Designing a minibinder against flagellar FliJ

The target is the flagellar protein FliJ from an unclassified Sphingomonas.

Target sequence: MTRHASSALIRIEELRLMQRVVAQVAAVEAAAHETYTLAALDRAISQRDGTLEQWHQQLSGSVFSPEISTGFAAAFQRSDERVVLAGDTATAATAERQACDQAWRQSDAHCRQAGSLLAESRRYEARARDEKAMETAADRISLSWRRR

Starting minibinder: MKKEEKEKLEEKLRELFMKVADLLFKVIRKLLKGDDDWEKPFKKAFPLFIEFMEALPKLEGSEEGEEILENLGELFKIVKKKYERFEKKKKKK

Backbone model:
């Protein structure tokens, strides 16, 4: 292989390393987003469960008010809808994090492949230089003999 | 209807309401958690609700009785909705 071939492989390795950094950043950001959405889901569940408890306590009190009870029913329904939405959001975030992790693993494999190709090219070039140096030395010895 | 009889029936309706409501909240909590044991409080609530429905017409034009029924309706609607979700989660993919 020639010096130009190793230079091209250096550029390829540099590209793969940049692609891996981009994939790594995306994976880290997706993981942080997933953590945020799971925490939001937990808060929504706690709020819904709290609304249900408040409604139950209102109905169990010594003074019953149907008008106040209707308000709690509506509040429970809204909080339950928020739990469903938060659950959907968390599910999507988990799927995105998994896709980013896969892309990162693929980019890492591409970096290893590029590094191996470059290492192989450099070994080939080193062997070719050593073989040429041995040939040059032999030629000089042969030429020296003939002039005598 | 005599005043005394009406007052006794209203108190009975309120007692039945509180018993049924308490049991329906237990059913709702169990369904939200995916607990299979939701049927026990539901079975206890049903005969009490029937007793309530039999007593309510005896109070002609009772606004409190009708308001209580509306609130029980809201609780049953929630139970029905969560039961349907609970059953869907139990079915295989």
């Amino acid at each position: 292989m020639t010096r130009h071939a190793s230079s091209a492989l250096i550029r390829i390795e540099e590209l793969r390393l940049m692609q891996r950094v981009v994939a790594q950043v995306a994976a880290v950001e997706a993981a942080a987003h997933e953590t945020y959405t799971l925490a939001a889901l937990d808060r929504a569940i706690s709020q819904r469960d709290g609304t249900l408890e408040q409604w139950h306590q209102q109905l169990s009190g010594s003074v019953f008010s149907p008008e106040i009870s209707t308000g709690f029913a509506a509040a429970f329904q809204r909080s339950d809808e928020r739990v469903v939405l938060a659950g959907d959001t968390a599910t999507a975030a988990t799927a995105e994090r998994q896709a980013c992790d896969q892309a990162w693993r693929q980019s890492d494999a591409h970096c290893r492949q590029a590094g191996s190709l470059l290492a192989e090219s450099r070994r080939y070039e080193a062997r070719a230089r050593d073989e040429k140096a041995m040939e040059t030395a032999a030629d000089r010895i042969s030429l020296s003999w003939r002039r005598r | 209807m005599k005043k005394e009889e009406k007052e006794k029936l209203e108190e009975k309706l309120r007692e039945l309401f509180m018993k049924v409501a308490d049991l329906l909240f237990k059913v709702i909590r169990k369904l939200l958690k995916g607990d299979d044991d939701w049927e026990k409080p539901f079975k206890k609530a049903f005969p009490l609700f029937i007793e309530f429905m039999e007593a309510l017409p005896k109070l002609e034009g009772s606004e409190e009785g009708e308001e209580i029924l509306e609130n029980l309706g809201e609780l049953f609607k929630i139970v029905k909705k969560k039961y349907e979700r609970f059953e869907k989660k139990k079915k295989k993919k």

Every structure here is a computed model of binder and target, and every binding outcome is a prediction drawn from those models, with nothing measured.

The first variant is R29K/P47K/N71Q. On the binder's first helix, R29 forms a salt bridge with target E53 and both hydrogen-bonds to and leans on target H56. P47, in the second helix, has no lasting contact, while N71, in the third, rests on target F64 and hydrogen-bonds to target S69. The calculation favors the variant, which becomes the running best. K29 keeps both polar interactions and now lies against target L52, K47 stays off the interface, and Q71 adds a hydrogen bond to target T70. Glutamine's extra reach may help, though the three substitutions cannot be separated.

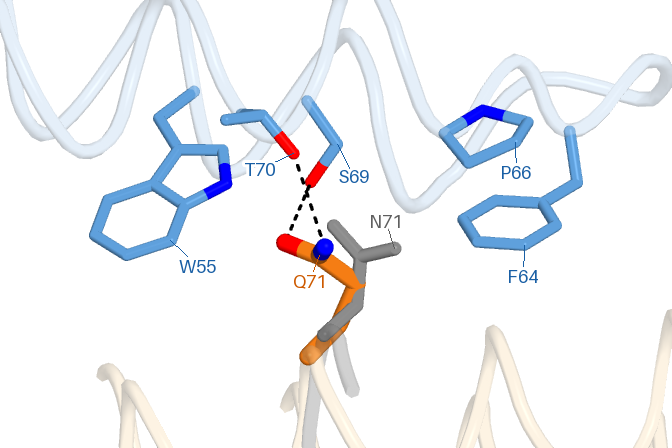
N71Q beside target W55, F64, P66, S69 and T70, with the old side chain in gray, the new one in orange and target residues in blue. Only one of the repeated predictions is pictured each time, with dashes for its possible hydrogen bonds; the text goes by what most predictions agree on, which may be fewer bonds.

F25T changes a first-helix phenylalanine that sits against target L52, W55, H56 and L59. It is strongly disfavored by the calculation, and the model cannot place the binder reliably. Threonine is short, branched and partly polar, so it probably leaves bare much of the greasy patch that the ring covered.

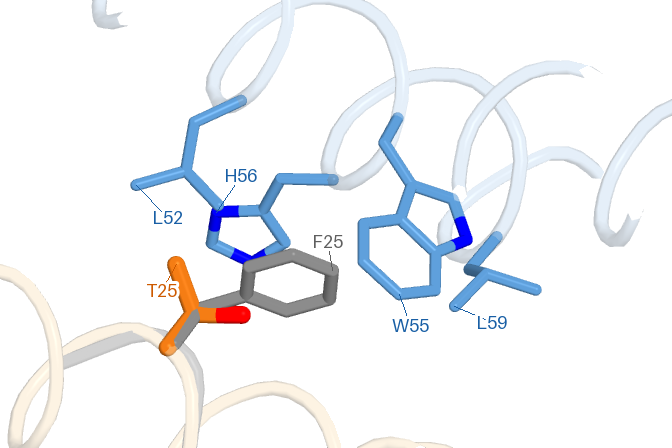
F25T, superposed on the earlier design's pose, with target L52, W55, H56 and L59.

E64R/E67D/I68P alters the early part of the third helix, where binder E64 grazes target F64, E67 touches target P66, and I68 lies on target F64. The calculation is essentially indifferent, so the running best stays. R64 and P68 both meet target F64, and D67 still touches target P66. Binder E74 picks up target W55 and A73, while Q71 loses its bond to target T70. Gains and losses may cancel, and this stretch seems to tolerate even a proline.

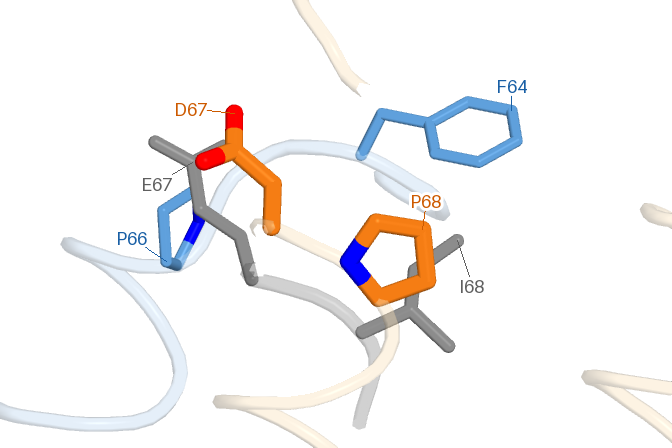
E67D and I68P next to target F64 and P66.

In L32F/E64D/I78R, the outgoing L32 touches target R48 from the first helix, E64 skims target F64, and I78 sits on target W55 and F76 from the third helix. This combination is heavily disfavored, with no dependable binding geometry. Putting a charge against two aromatic rings at position 78 is a plausible cause, although the bulkier F32 or the shorter D64 could contribute.

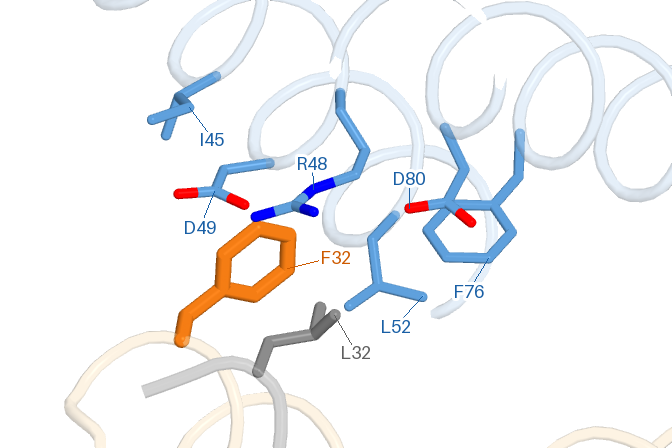
L32F, overlaid on the earlier design's pose, near target R48, L52 and F76.

M18G/L32R/Q71M replaces the first-helix methionine touching target S60, the leucine against target R48, and the glutamine that rests on target F64 and hydrogen-bonds to target S69 and T70. The calculation strongly disfavors it and settles on no clear complex. Glycine removes a side chain and tends to weaken a helix, and R32 would bring a positive charge toward target R48. Either could be costly, and the effect of M71 cannot be read separately.

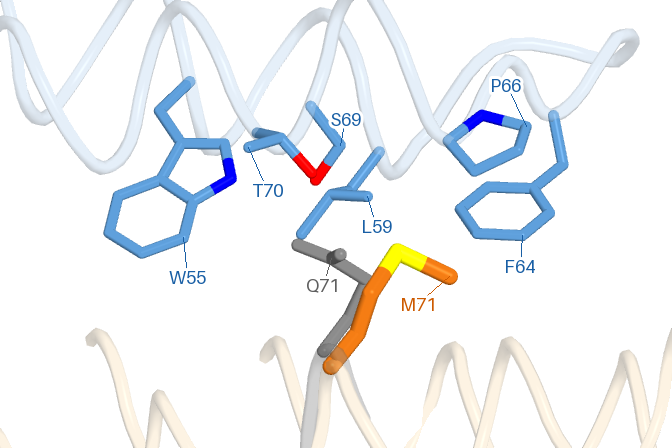
Q71M, placed on the earlier design's pose, among target W55, F64, S69 and T70.

D22S shortens the first-helix aspartate that hydrogen-bonds to target H56. The substitution is disfavored, and the binder's placement becomes uncertain. Serine can hydrogen-bond too, but it has less reach and no charge, so it is probably a poorer partner for the histidine.

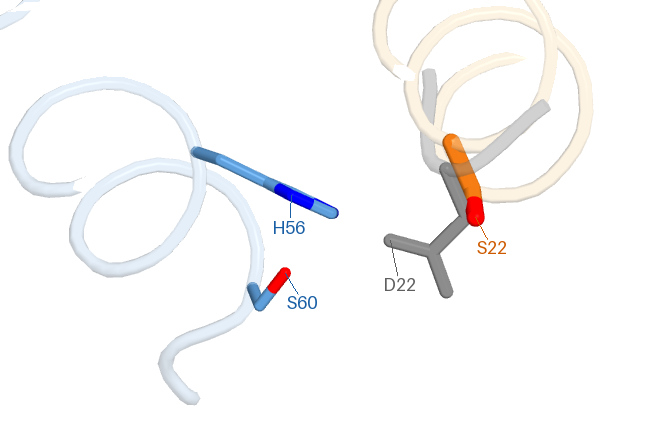
D22S with target H56 and S60.

F25V/E67F/L75V changes the binder's ring over target L52, W55, H56 and L59, its glutamate on target P66, and the third-helix leucine against target W55. The result is strongly disfavored, and no trustworthy pose emerges. Both valines are smaller than what they replace, which would thin the packing around target W55 from two helices at once. That fits the F25T result, though F67 may share the blame.

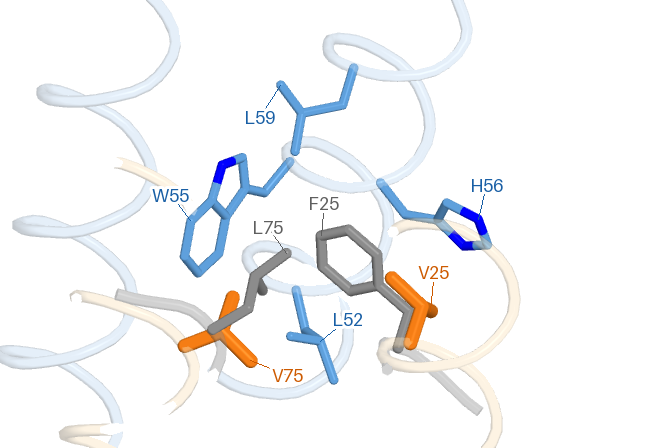
F25V and L75V, superposed on the earlier design's pose, with target L52, W55, H56 and L59.

K29H exchanges the lysine that lies along target L52, pairs with target E53 and hydrogen-bonds to target H56. The calculation disfavors it. H29 holds no persistent contact with the target. Arginine and lysine both make the salt bridge from here, which suggests that the position needs a length and a positive charge that the shorter, mostly neutral histidine lacks.

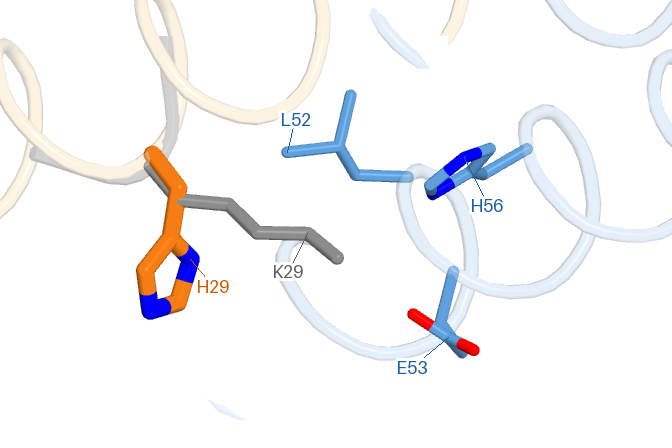
K29H beside target L52, E53 and H56.

E67F/L75K/K82E runs along the third helix. Binder E67 touches target P66, L75 touches target W55, and K82 forms a salt bridge with target D80 while sitting close to the like charge of target R48. This variant is sharply disfavored and cannot be positioned with any certainty. K75 would put a charge into the packing around the tryptophan, and E82 would face target D80 with another acid. Both are reasonable suspects, and F67 is not cleared.

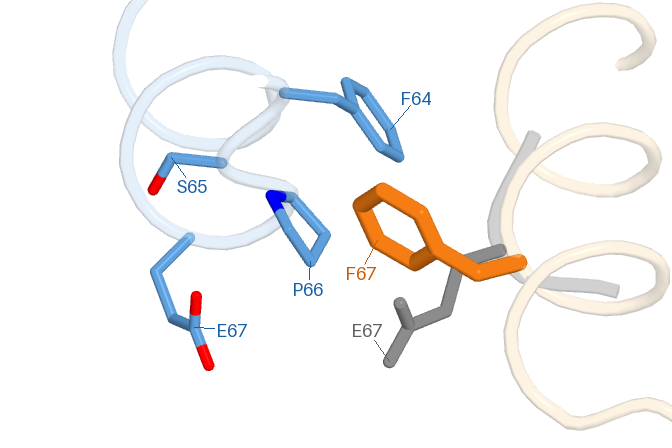
E67F, overlaid on the earlier design's pose, near target F64, S65 and P66.

E64L/E67Y/L75W puts larger or greasier side chains where binder E64 brushes target F64, E67 meets target P66, and L75 meets target W55. The calculation comes out strongly against it, leaving the pose unresolved. Hydrophobic bulk is apparently not enough. A tryptophan may be too large for the space L75 fills, or a ring may fit poorly at position 67.

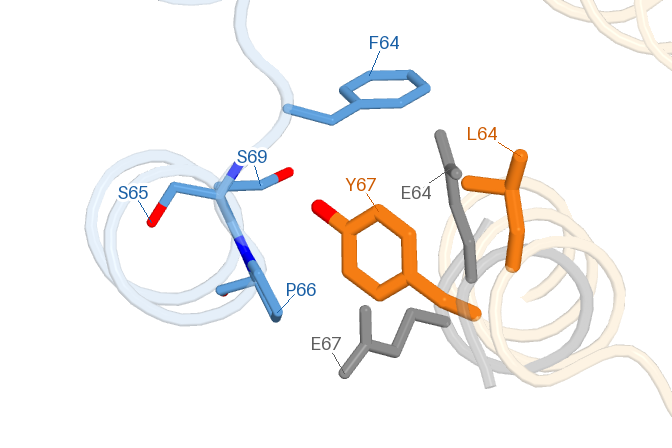
E67Y and E64L with target F64, S65, P66 and S69.

F17M/F25I/I28L swaps one hydrophobic residue for another at three first-helix sites. F17 lies on target L59 and F64, F25 on target L52, W55, H56 and L59, and I28 on target L52. The set is strongly disfavored, without a reliable pose. Since the face stays greasy, shape is the likelier problem, with two flat rings lost together.

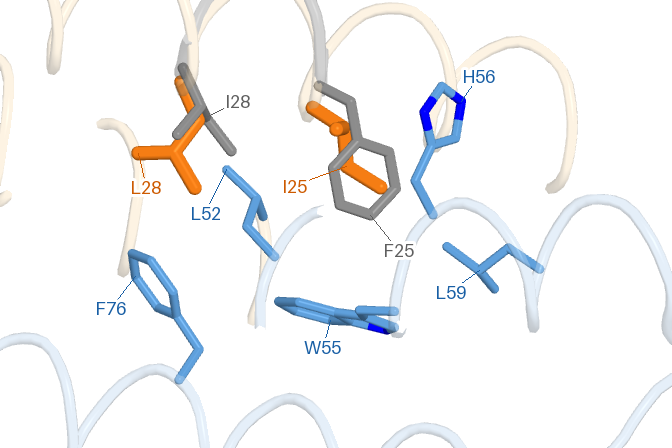
F25I and I28L near target L52, W55, H56 and L59.

K82H replaces the third-helix lysine that pairs with target D80 and lies near target R48. It is favored by the calculation and is carried forward as the running best. H82 makes only glancing contact with target F76 and D80, and binder K81 takes over the salt bridge to that aspartate. Easing the repulsion from target R48 while keeping D80 paired could explain the gain. However, binder R85 now approaches the same arginine, so the contacts account for it only partly.

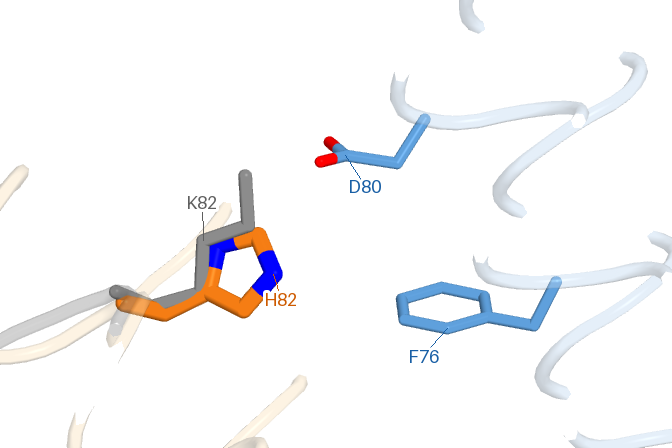
K82H beside target F76 and D80.

M18L/F25I/K29H returns to the first helix, where M18 touches target L59 and S60, F25 covers the patch around target W55, and K29 engages target L52, E53 and H56. The calculation heavily disfavors this variant and finds no convincing placement. K29H was already costly alone, and losing the ring at 25 probably compounds it. Little can be inferred about L18.

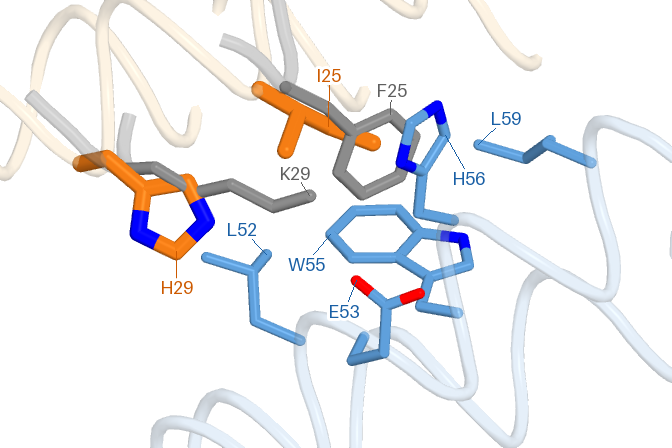
F25I and K29H with target L52, E53, W55, H56 and L59.

F25R/L32E/L75M changes the same binder phenylalanine, along with L32, now against target R48 and F76, and L75, against target W55. It is strongly disfavored, and the modeled complex is unreliable. E32 could in principle pair with target R48, but it and R25 both bring charge onto hydrophobic surface, which likely matters more than the milder change to M75.

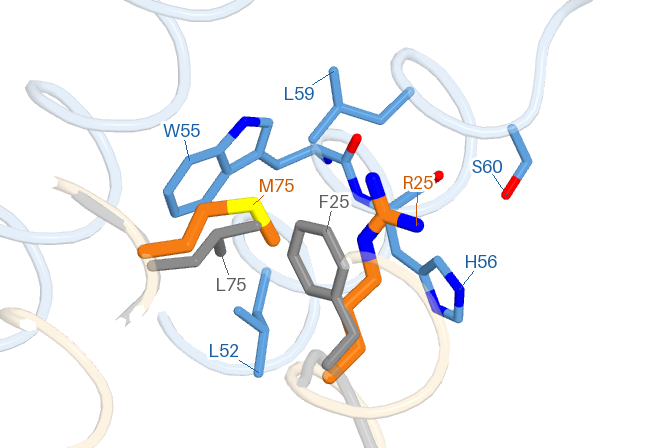
F25R and L75M, placed on the earlier design's pose, with target L52, W55, H56 and L59.

I68K substitutes the third-helix isoleucine lying on target F64, a loop residue. The calculation favors it, making it the running best. K68 still rests on that ring, and binder E64 and E67 now press against it too, although K29 loses its hydrogen bond to target H56. Isoleucine, proline and lysine all reach the ring, so the contact seems undemanding. Lysine may do better because its carbon chain can pack while its charged tip stays in water near the binder's glutamates.

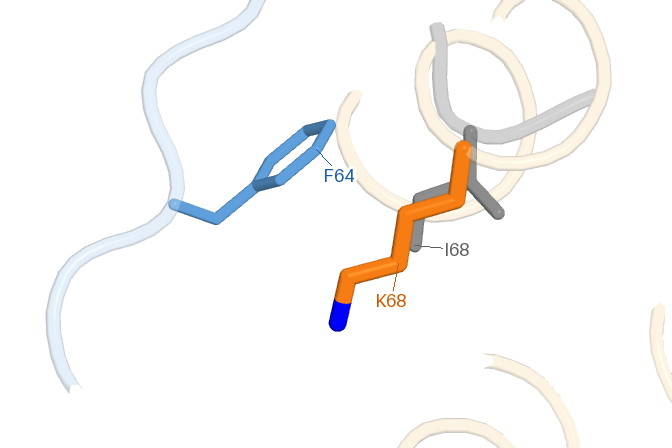
I68K against target F64.

F25W/K68P/I78L enlarges the binder's ring over target L52, W55, H56 and L59, and replaces K68 on target F64 and I78 on target W55 and F76. The variant is strongly disfavored, and its docking is left in doubt. Proline at 68 was tolerated in an earlier background, so suspicion falls more on an oversized W25 or a differently branched L78, though neither is tested alone.

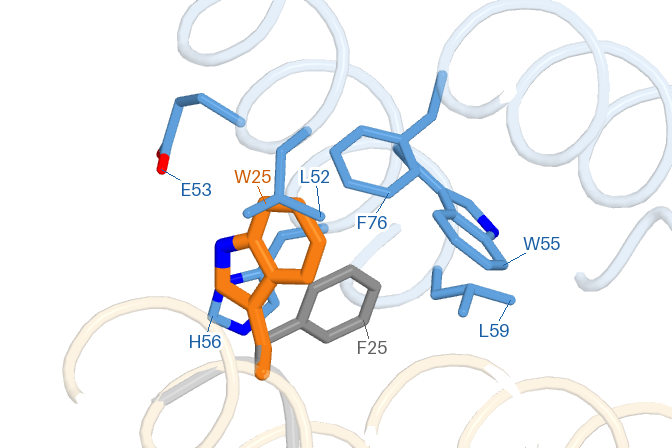
F25W, superposed on the earlier design's pose, among target L52, W55, H56, L59 and F76.

K26E reverses the charge of a first-helix residue that has no regular contact with the target. The calculation registers no real difference, and the running best is kept. E26 also stays clear of the target, which presumably explains why its charge matters so little.

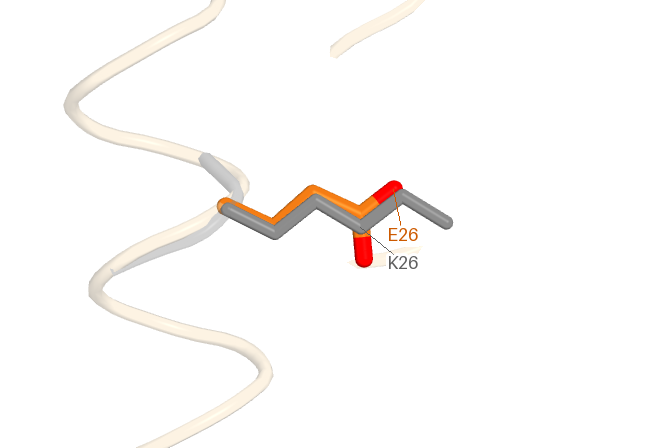
K26E, with no target residue near enough to be drawn.

E64M/L69K/Q71M falls within the third helix. Binder E64 lies on target F64, L69 is off the interface, and Q71 touches target F64 and hydrogen-bonds to target S69 and T70. This variant is favored by the calculation and becomes the running best. M64 spans target F64 and P66, M71 trades the hydrogen bonds for packing on target W55, F64 and S69, and K69 makes no lasting contact. Binder K29 regains its bond to target H56, while E67 leaves target F64. The flexible methionines probably cover this nonpolar surface better, but no single substitution can take the credit. The result also suggests that M18G or L32R was behind the earlier loss involving Q71M.

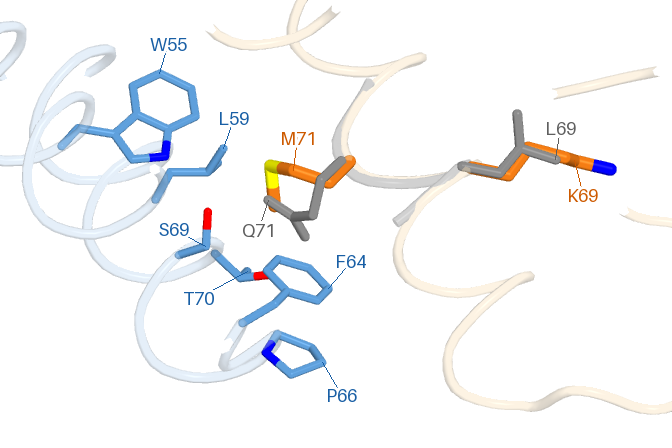
Q71M and L69K, shown with target W55, L59, F64, P66, S69 and T70.

That design is the best overall. It carries R29K/P47K/E64M/I68K/L69K/N71M/K82H relative to the start, over which the calculation strongly favors it, and its interface is predicted with confidence.

Final sequence: MKKEEKEKLEEKLRELFMKVADLLFKVIKKLLKGDDDWEKPFKKAFKLFIEFMEALPKLEGSEMGEEKKEMLGELFKIVKKHYERFEKKKKKK

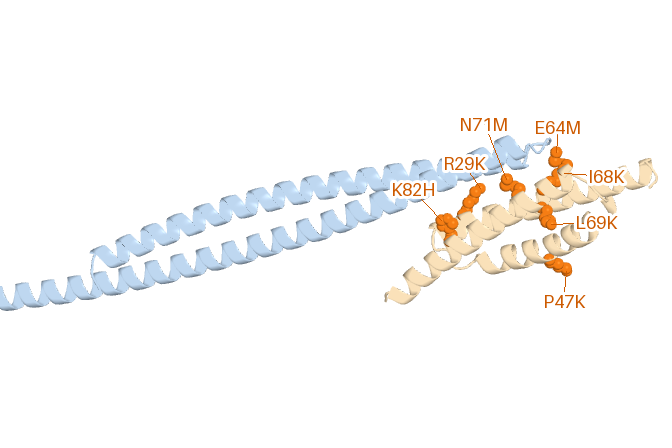
The whole final complex, with the target in pale blue, the binder in pale orange and the side chains that differ from the start as orange spheres.

The predictions favor a binder whose first and third helices fit closely over the hydrophobic strip of target L52, W55, L59, F64 and F76. Phenylalanine at binder position 25 is central: every variant replacing it is strongly disfavored, although only threonine is tested alone. Binder F17, M18, I28, L32, L75 and I78 complete the packing and are best kept, with the caution that they are only ever changed alongside other residues.

Beside that strip, the calculation prefers aspartate at binder position 22 for target H56, and a long, positive side chain at 29 for target E53. Around target F64 and P66 there is more freedom, and flexible side chains do well, with lysine at binder position 68 and methionines, introduced together, at 64 and 71. At binder position 82 histidine is preferred to lysine, with K81 and R85 pairing with target D80 in the final model. The changes to avoid, on these predictions, are shrinking, enlarging or charging the central hydrophobic residues and shortening the polar ones that reach target E53 and H56. Aromatic rings at binder position 67 are also suspect, as they appear only in strongly disfavored combinations.